# Fitting a nanobody to a LytTR-type protein

How does a binder cover an oily patch without stranding the polar groups around it? That is the problem posed by this site on an HTH LytTR-type domain-containing protein from Dialister, where helices and strands present phenylalanines, leucines and a methionine among serines and charged residues. All structures and binding effects here are computed estimates, with no experiment behind them.

Target sequence: MPLSGIAPYIRGEAATFIPNSSFAQEIVLISTEKSDRSLFYTTSGIIESKMTLRDIESLLFPLGFFRTHKGYIVNLSMIQEIQNQDNGTLLLTLAHYPREKVPVSRHYIKDFKNTLHLV

Starting nanobody: QVQLVESGGGLVQAGGSLRLSCTASGYTLDDALLAWYRQAPGKERELVAAISSDGITNYADSVKGRFTISRDNTKNTVSLQMDSLKPEDTAVYYCNAFNLDFPKRKVLYFWGQGTQVTVSS

Structure prediction before any mutation:
């Protein structure tokens, strides 16, 4: 069910996310906001890595991962809800980690909306 | 002990072709994300091409249409066919594998030693 997390924004036309590797089914988000290291939030737990978000972004972008903020990369297929904020940014709710609200900052918001075909 | 070993580099004239190969020992590449990076003198390392276990590929804009990444899991290899080479492609090329090991809770991130590609005018 590739579009369940973004259904409110894509009801008229389906955005197509190419089914990808096992990583796309297991990695939910990557963040540096709670650690000096990159934390991979997976369906099986949190794993630390010395990789930078820049390196992770380059490798995982073609698998449906998107950098939404200087401290976050998200799996687009794991998005359950997209909430507009008063300041014009977005806040994401993700599968498996509903308490980890992920921002889409102004720097990334245009490309994020284009990627998901949001208006 | 995991080793990634690149081969196929060398000197070639502009417009020529090379095929790079990378073979792993001590680790099975089947479900890894495989990539080629390059680093020219005085420049930062850059991603050239990547291929997922499901065959999804990505290329740097500078190489699209000229380079082709492929994998052969039966031979435990990843390859980069480089056609229409330009002097700007001169760099050390590195093989890379990325994976997650859930039982051990580790990110696996392996690099080869690199192979030199030099494209003359």
């Amino acid at each position: 069910m590739p579009l369940s997390g973004i259904a409110p924004y894509i009801r008229g036309e389906a955005a197509t996310f190419i089914p990808n590797s096992s990583f796309a089914q297991e990695i939910v988000l990557i963040s540096t906001e709670k650690s000096d290291r990159s934390l991979f939030y997976t369906t099986s737990g949190i794993i630390e890595s010395k990789m930078t978000l820049r390196d992770i972004e380059s490798l995982l972008f073609p698998l449906g991962f998107f950098r939404t903020h200087k401290g976050y990369i998200v799996n687009l297929s794991m998005i359950q809800e997209i909430q507009n904020q008063d300041n014009g940014t977005l806040l994401l709710t993700l599968a498996h980690y509903p308490r980890e609200k992920v921002p889409v900052s102004r720097h990334y918001i245009k490309d994020f909306k284009n990627t998901l075909h949001l208006v | 002990q995991v080793q990634l070993v690149e081969s196929g580099g060398g000197l070639v004239q502009a417009g020529g072709s090379l095929r790079l190969s990378c073979t792993a020992s001590g680790y099975t590449l089947d479900d890894a994300l495989l990539a080629w990076y390059r680093q020219a003198p005085g420049k930062e390392r850059e991603l050239v091409a990547a291929i997922s276990s499901d065959g999804i590929t990505n290329y740097a804009d500078s190489v699209k249409g000229r380079f082709t990444i492929s994998r052969d899991n039966t031979k435990n290899t990843v390859s980069l066919q480089m056609d229409s080479l330009k002097p700007e492609d001169t760099a050390v090329y590195y093989c890379n594998a990325f994976n997650l090991d859930f039982p051990k809770r580790k990110v696996l991130y392996f690099w080869g030693q690199g192979t030199q590609v030099t494209v003359s005018s």

Numbering runs sequentially along each chain. Every swap is in the binder and is made on the template, the best design so far.

## Round 1: D31M and L100T

If the binder carried D31M and L100T, would it bind more strongly? No, binding is predicted to weaken greatly. In the template, L100 in CDR3 rests against target F23 and I27, while D31 in CDR1 only grazes F23. Smaller, polar threonine may cover that patch poorly, but the variant has no reliable modelled pose, so its contacts are unknown.

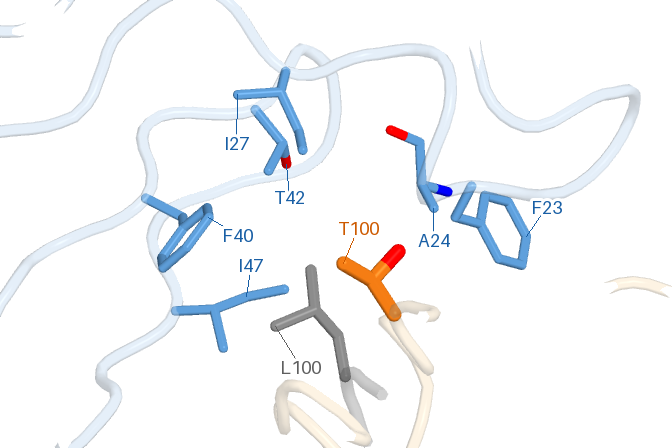
L100T beside target F23 and I27, with the old side chain gray, the new one orange and target residues blue. The close-ups each come from a single predicted structure, whose polar contacts are dashed; some don't hold up in repeat predictions, and the text doesn't count them.

## Round 2: V107F and Y109R

Do V107F and Y109R give better affinity than the template has? No, predicted affinity is far poorer. In CDR3, V107 lies against target F40 and S49, and Y109 covers target M51. The new pose is uncertain, but phenylalanine may crowd the strand, and arginine would bring charge to a nonpolar contact.

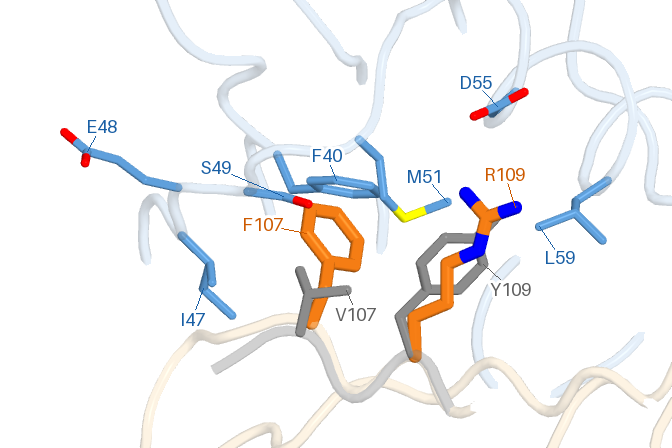
V107F and Y109R laid onto the template's pose, near target F40, S49 and M51.

## Round 3: L100N and Y109L

Would you keep the L100N and Y109L variant or drop it? Drop it; predicted binding suffers badly. Asparagine would offer target F23 and I27 a polar amide, and leucine would remove the ring beside target M51. With no dependable pose, either loss is a plausible cause.

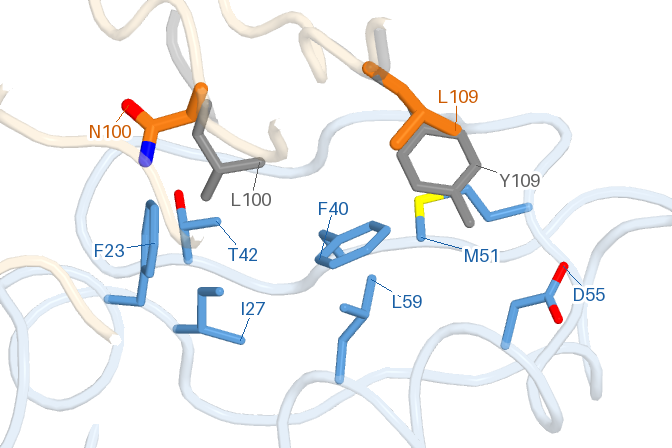
L100N and Y109L laid onto the template's pose, near target F23, I27 and M51.

## Round 4: S53L and F98I

After S53L and F98I, does the binder hold on more or less avidly? Much less avidly, the prediction suggests. S53 in CDR2 has no lasting contact, whereas F98 in CDR3 bridges target F23, F40 and M51. Isoleucine may fail to span that cluster, though the variant cannot be placed with confidence.

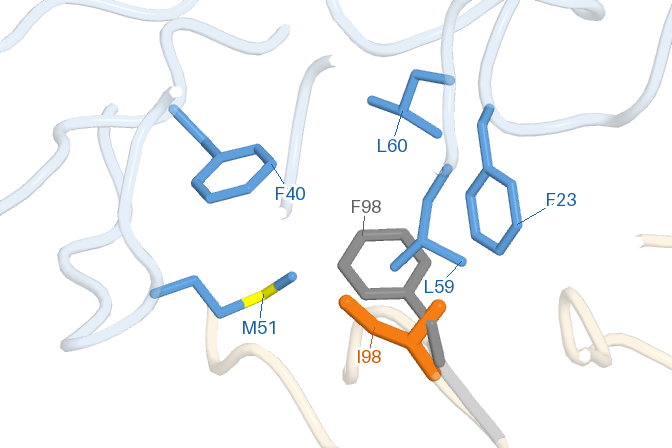
F98I laid onto the template's pose, near target F23, F40 and M51.

## Round 5: D54E and F102G

True or false: D54E and F102G change binding very little. False; predicted binding deteriorates sharply, leaving no clear pose. D54 in CDR2 only brushes target N20 and S21, but F102 in CDR3 lies across target E26, T42, S44 and I47. Glycine removes that side chain and may also loosen the loop.

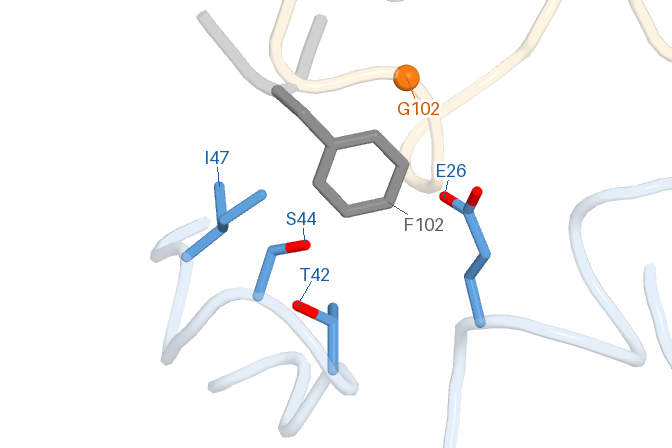
F102G laid onto the template's pose, near target E26, T42, S44 and I47.

## Round 6: S52G and N99F

If the binder carried S52G and N99F, would binding get stronger? No, it is expected to weaken instead. S52 in CDR2 meets target L63, and N99 in CDR3 meets target F23. The new contacts are unresolved; glycine may give up a small contact, or the added ring may lack room.

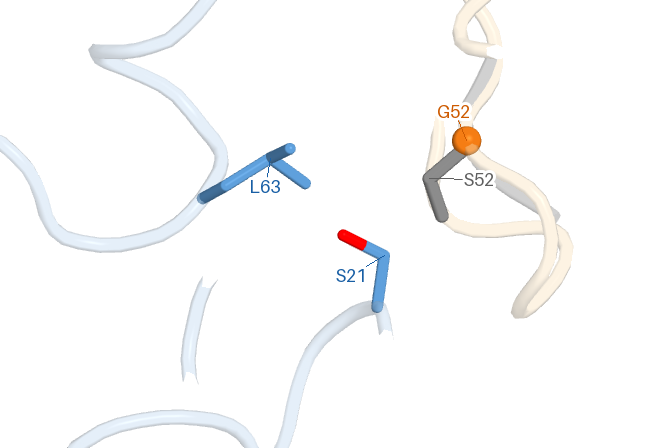
S52G laid onto the template's pose, near target S21 and L63.

## Round 7: F98A and F102Y

Do F98A and F102Y improve on the template's affinity? No, computed affinity is poorer, and the pose is doubtful. Alanine would leave a gap by target F23, F40 and M51, while tyrosine adds a hydroxyl to the ring near target E26. The contacts do not explain why this pair costs less than the one containing F98I.

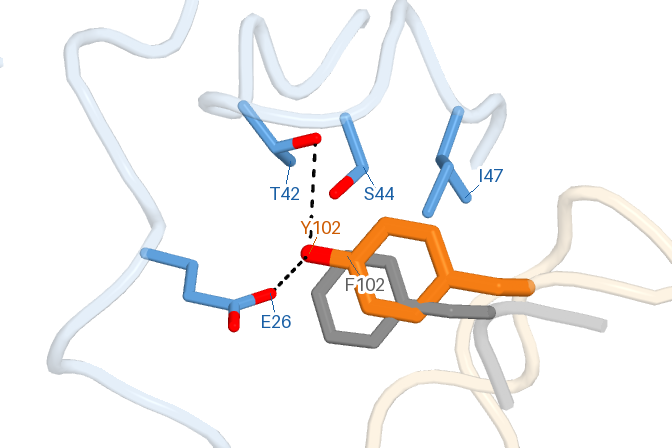
F102Y beside target E26, T42, S44 and I47.

## Round 8: N58L and V107L

Is the N58L and V107L variant one to keep or drop? Drop it; modelled binding suffers. N58 in CDR2 leans on target P62, and binder V107 on target F40 and S49. No trustworthy pose emerges, but leucine, like phenylalanine, may be too large for valine's place.

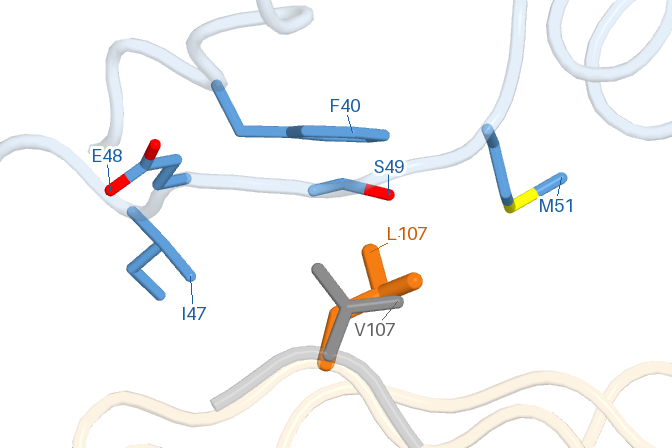
V107L beside target F40, S49 and M51.

## Round 9: R105L and V107F

After R105L and V107F, is binding more or less avid? Far less avid, by prediction. R105 in CDR3 donates a hydrogen bond to the backbone of target S44, which a leucine side chain cannot do. The new geometry is unknown. Every enlargement of binder V107 so far accompanies a loss, although always with a second swap.

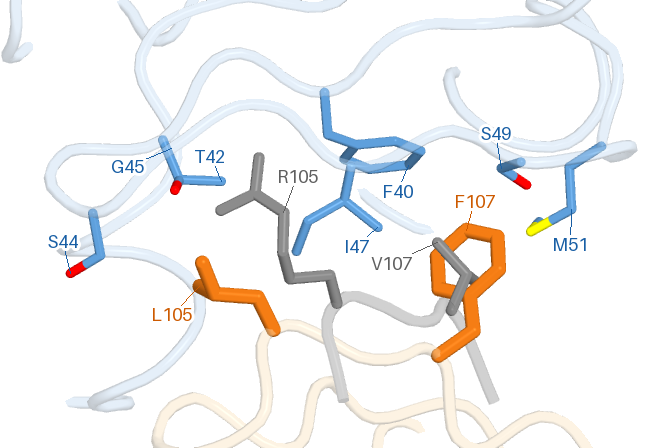
V107F and R105L beside target F40, S44 and S49.

## Round 10: L33D and F102L

True or false: L33D and F102L leave binding much as it is. False; computed binding deteriorates steeply, with no credible pose. L33 in CDR1 touches target L59, so aspartate would put a charge against hydrocarbon, a likely penalty. F102L trims the side chain facing target E26 and T42, and this round cannot separate the two effects.

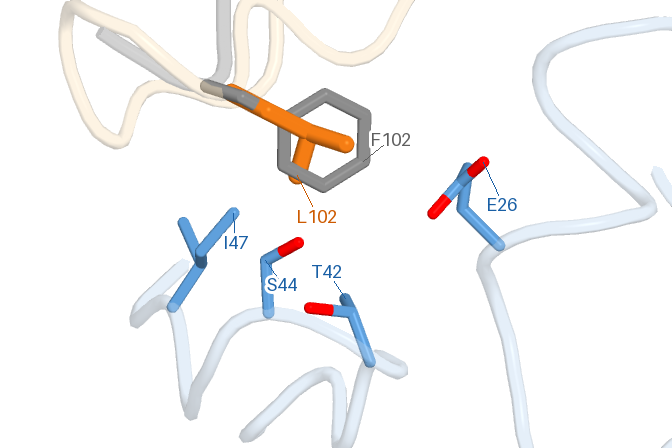
F102L beside target E26, T42, S44 and I47.

## Round 11: L33F and L100F

Would a binder carrying L33F and L100F bind more strongly? No, it is predicted to bind much more weakly. The template's leucines already meet target L59, F23 and I27. Rings preserve the nonpolar chemistry but may overfill these spaces, an inference that the uncertain pose cannot confirm.

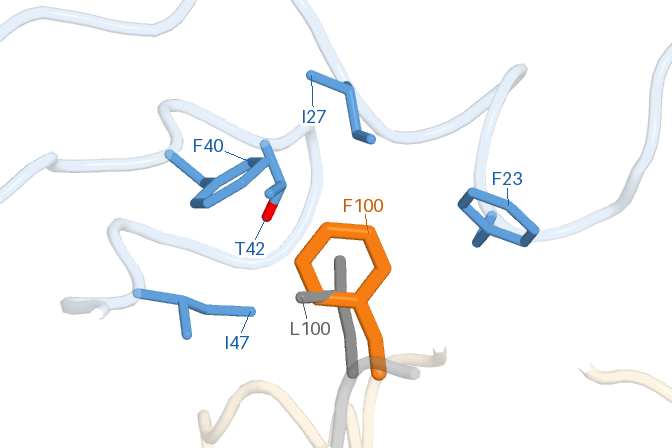
L100F beside target F23, I27 and F40.

## Round 12: D31W and N96E

Do D31W and N96E give better affinity than the template has? No, modelled affinity is poorer. Binder D31 skims target F23, and N96 in CDR3 skims target L59. Bulk at the rim or charge near leucine might hurt, but such faint contacts and an unsettled pose explain little.

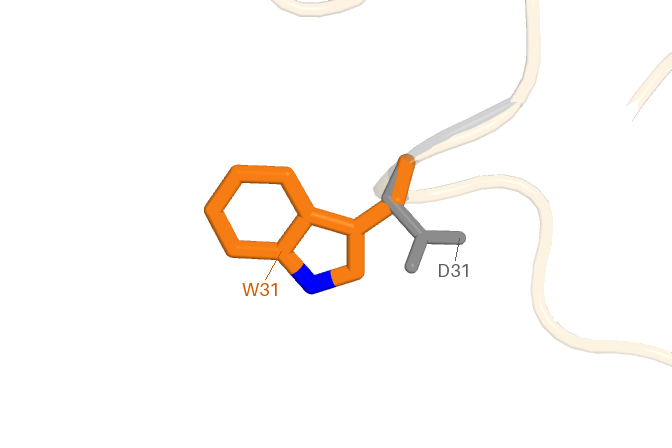
D31W laid onto the template's pose, with no target residue close enough to draw.

## Round 13: F98L and L100Q

Would you keep or drop F98L with L100Q? Drop it; expected binding suffers heavily, and the starting design remains the template. Both original side chains press on target F23. Losing a ring and adding an amide may erode that shared contact, though the variant has no firm placement.

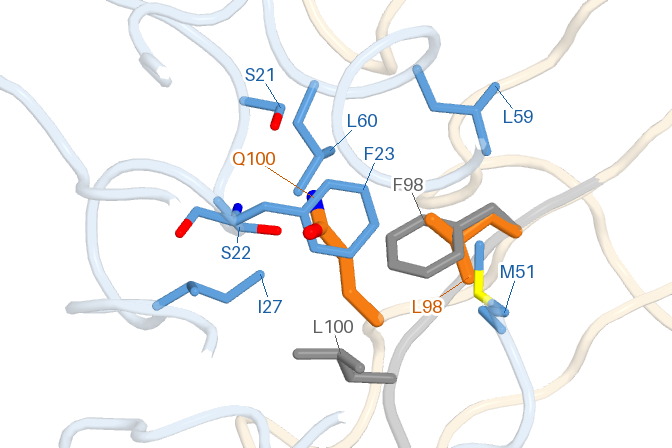
F98L and L100Q laid onto the template's pose, near target F23, I27 and M51.

## Round 14: S53G and F102L

After S53G and F102L, does the binder bind more or less avidly? Much more avidly, the prediction suggests, and both swaps enter the template. Binder L102 keeps the contacts with target E26, T42 and S44 but gives up I47. Binder G53, like the serine before it, makes no stable contact.

Leucine may fit this edge better, or glycine may ease the CDR2 backbone; the contacts alone do not explain the gain. Since F102L also appears in round 10, L33D becomes the likelier culprit there.

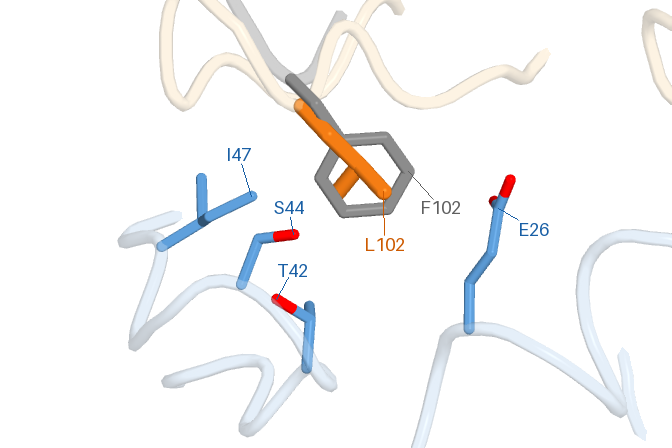
F102L beside target E26, T42, S44 and I47.

## Round 15: I56L and L102N

True or false: compared with the template, I56L and L102N change binding very little. False; predicted binding deteriorates, and neither is kept. I56 in CDR2 sits against target L63, which leucine hardly reaches. Binder N102 likewise only grazes target E26, T42 and S44, along with T43 and I47.

Elsewhere, binder D31 gains a hydrogen bond to target S22, and binder F98 and L100 reach target L60 and E26 respectively. These additions apparently fail to offset the looser packing.

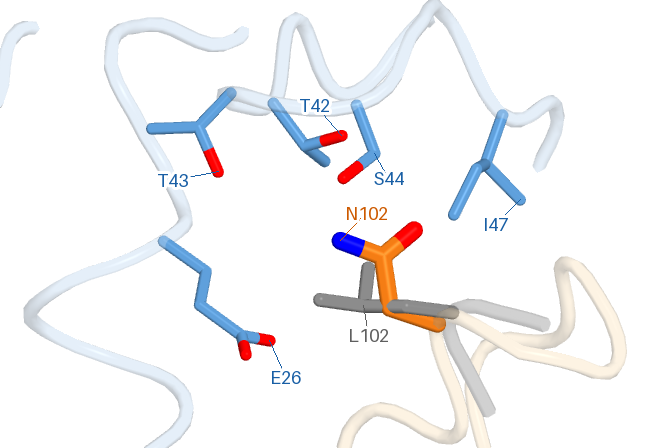
L102N beside target E26, T42, T43, S44 and I47.

## Round 16: L33I and K106E

If the binder carried L33I and K106E, would binding get stronger? Yes, it is predicted to get much stronger, and both swaps are kept. Binder I33 touches target F23, L59 and L63, just as leucine does in the current template. Position 106 in CDR3 only brushes target I47 with either charge.

The new contacts lie elsewhere: binder F98 reaches target L60, and binder R105 settles against target I47. Isoleucine's branching may adjust the packing, or the charge reversal may reposition CDR3, but neither swap can take sole credit.

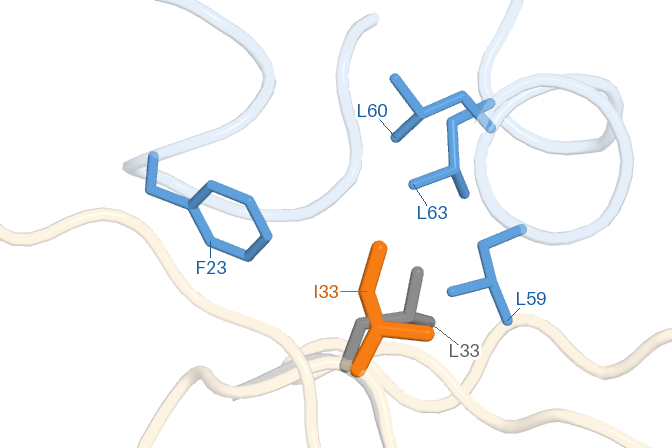
L33I beside target F23, L59, L60 and L63.

## The design with L33I, S53G, F102L and K106E

The best design comes from round 16 and is predicted to bind far better than the start.

Final sequence: QVQLVESGGGLVQAGGSLRLSCTASGYTLDDAILAWYRQAPGKERELVAAISGDGITNYADSVKGRFTISRDNTKNTVSLQMDSLKPEDTAVYYCNAFNLDLPKREVLYFWGQGTQVTVSS

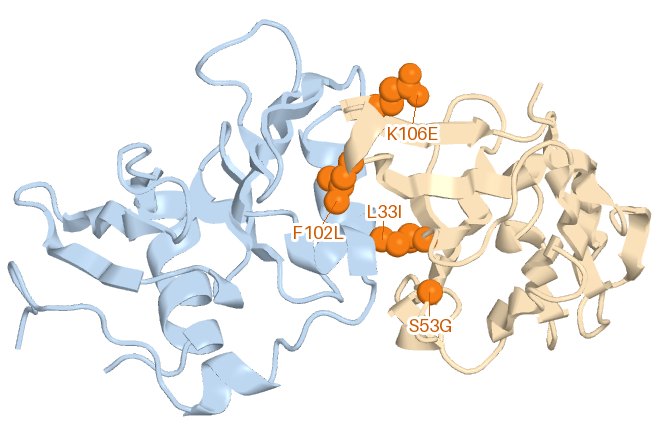
The whole complex, with the target pale blue, the binder pale orange and the side chains changed from the start as orange spheres.

## What this target wants

The predictions favor a closely fitted nonpolar center. Binder F98 spans target F23, F40, M51, L59 and L60, supported by the binder's aliphatic I33 and L100, compact V107 and aromatic Y109. Toward the edges, they favor binder I56 against target L63 and binder L102 against target E26 and T42. Binder G53 and E106 accompany the gains, but their own contributions are unknown.

The modelled polar rim is worth preserving. Framework E44 and R45 form salt bridges with target R54 and D55, binder D31 hydrogen-bonds to target S21 and S22, and binder D54 and R105 bond to the target backbone at S21 and S44 respectively.

In the binder, the predictions disfavor losing the ring at 98, polar or aromatic residues at 100, aspartate or phenylalanine at 33, extra bulk at 107, and glycine or asparagine at 102. Because every swap comes paired with another, each of these preferences is an inference.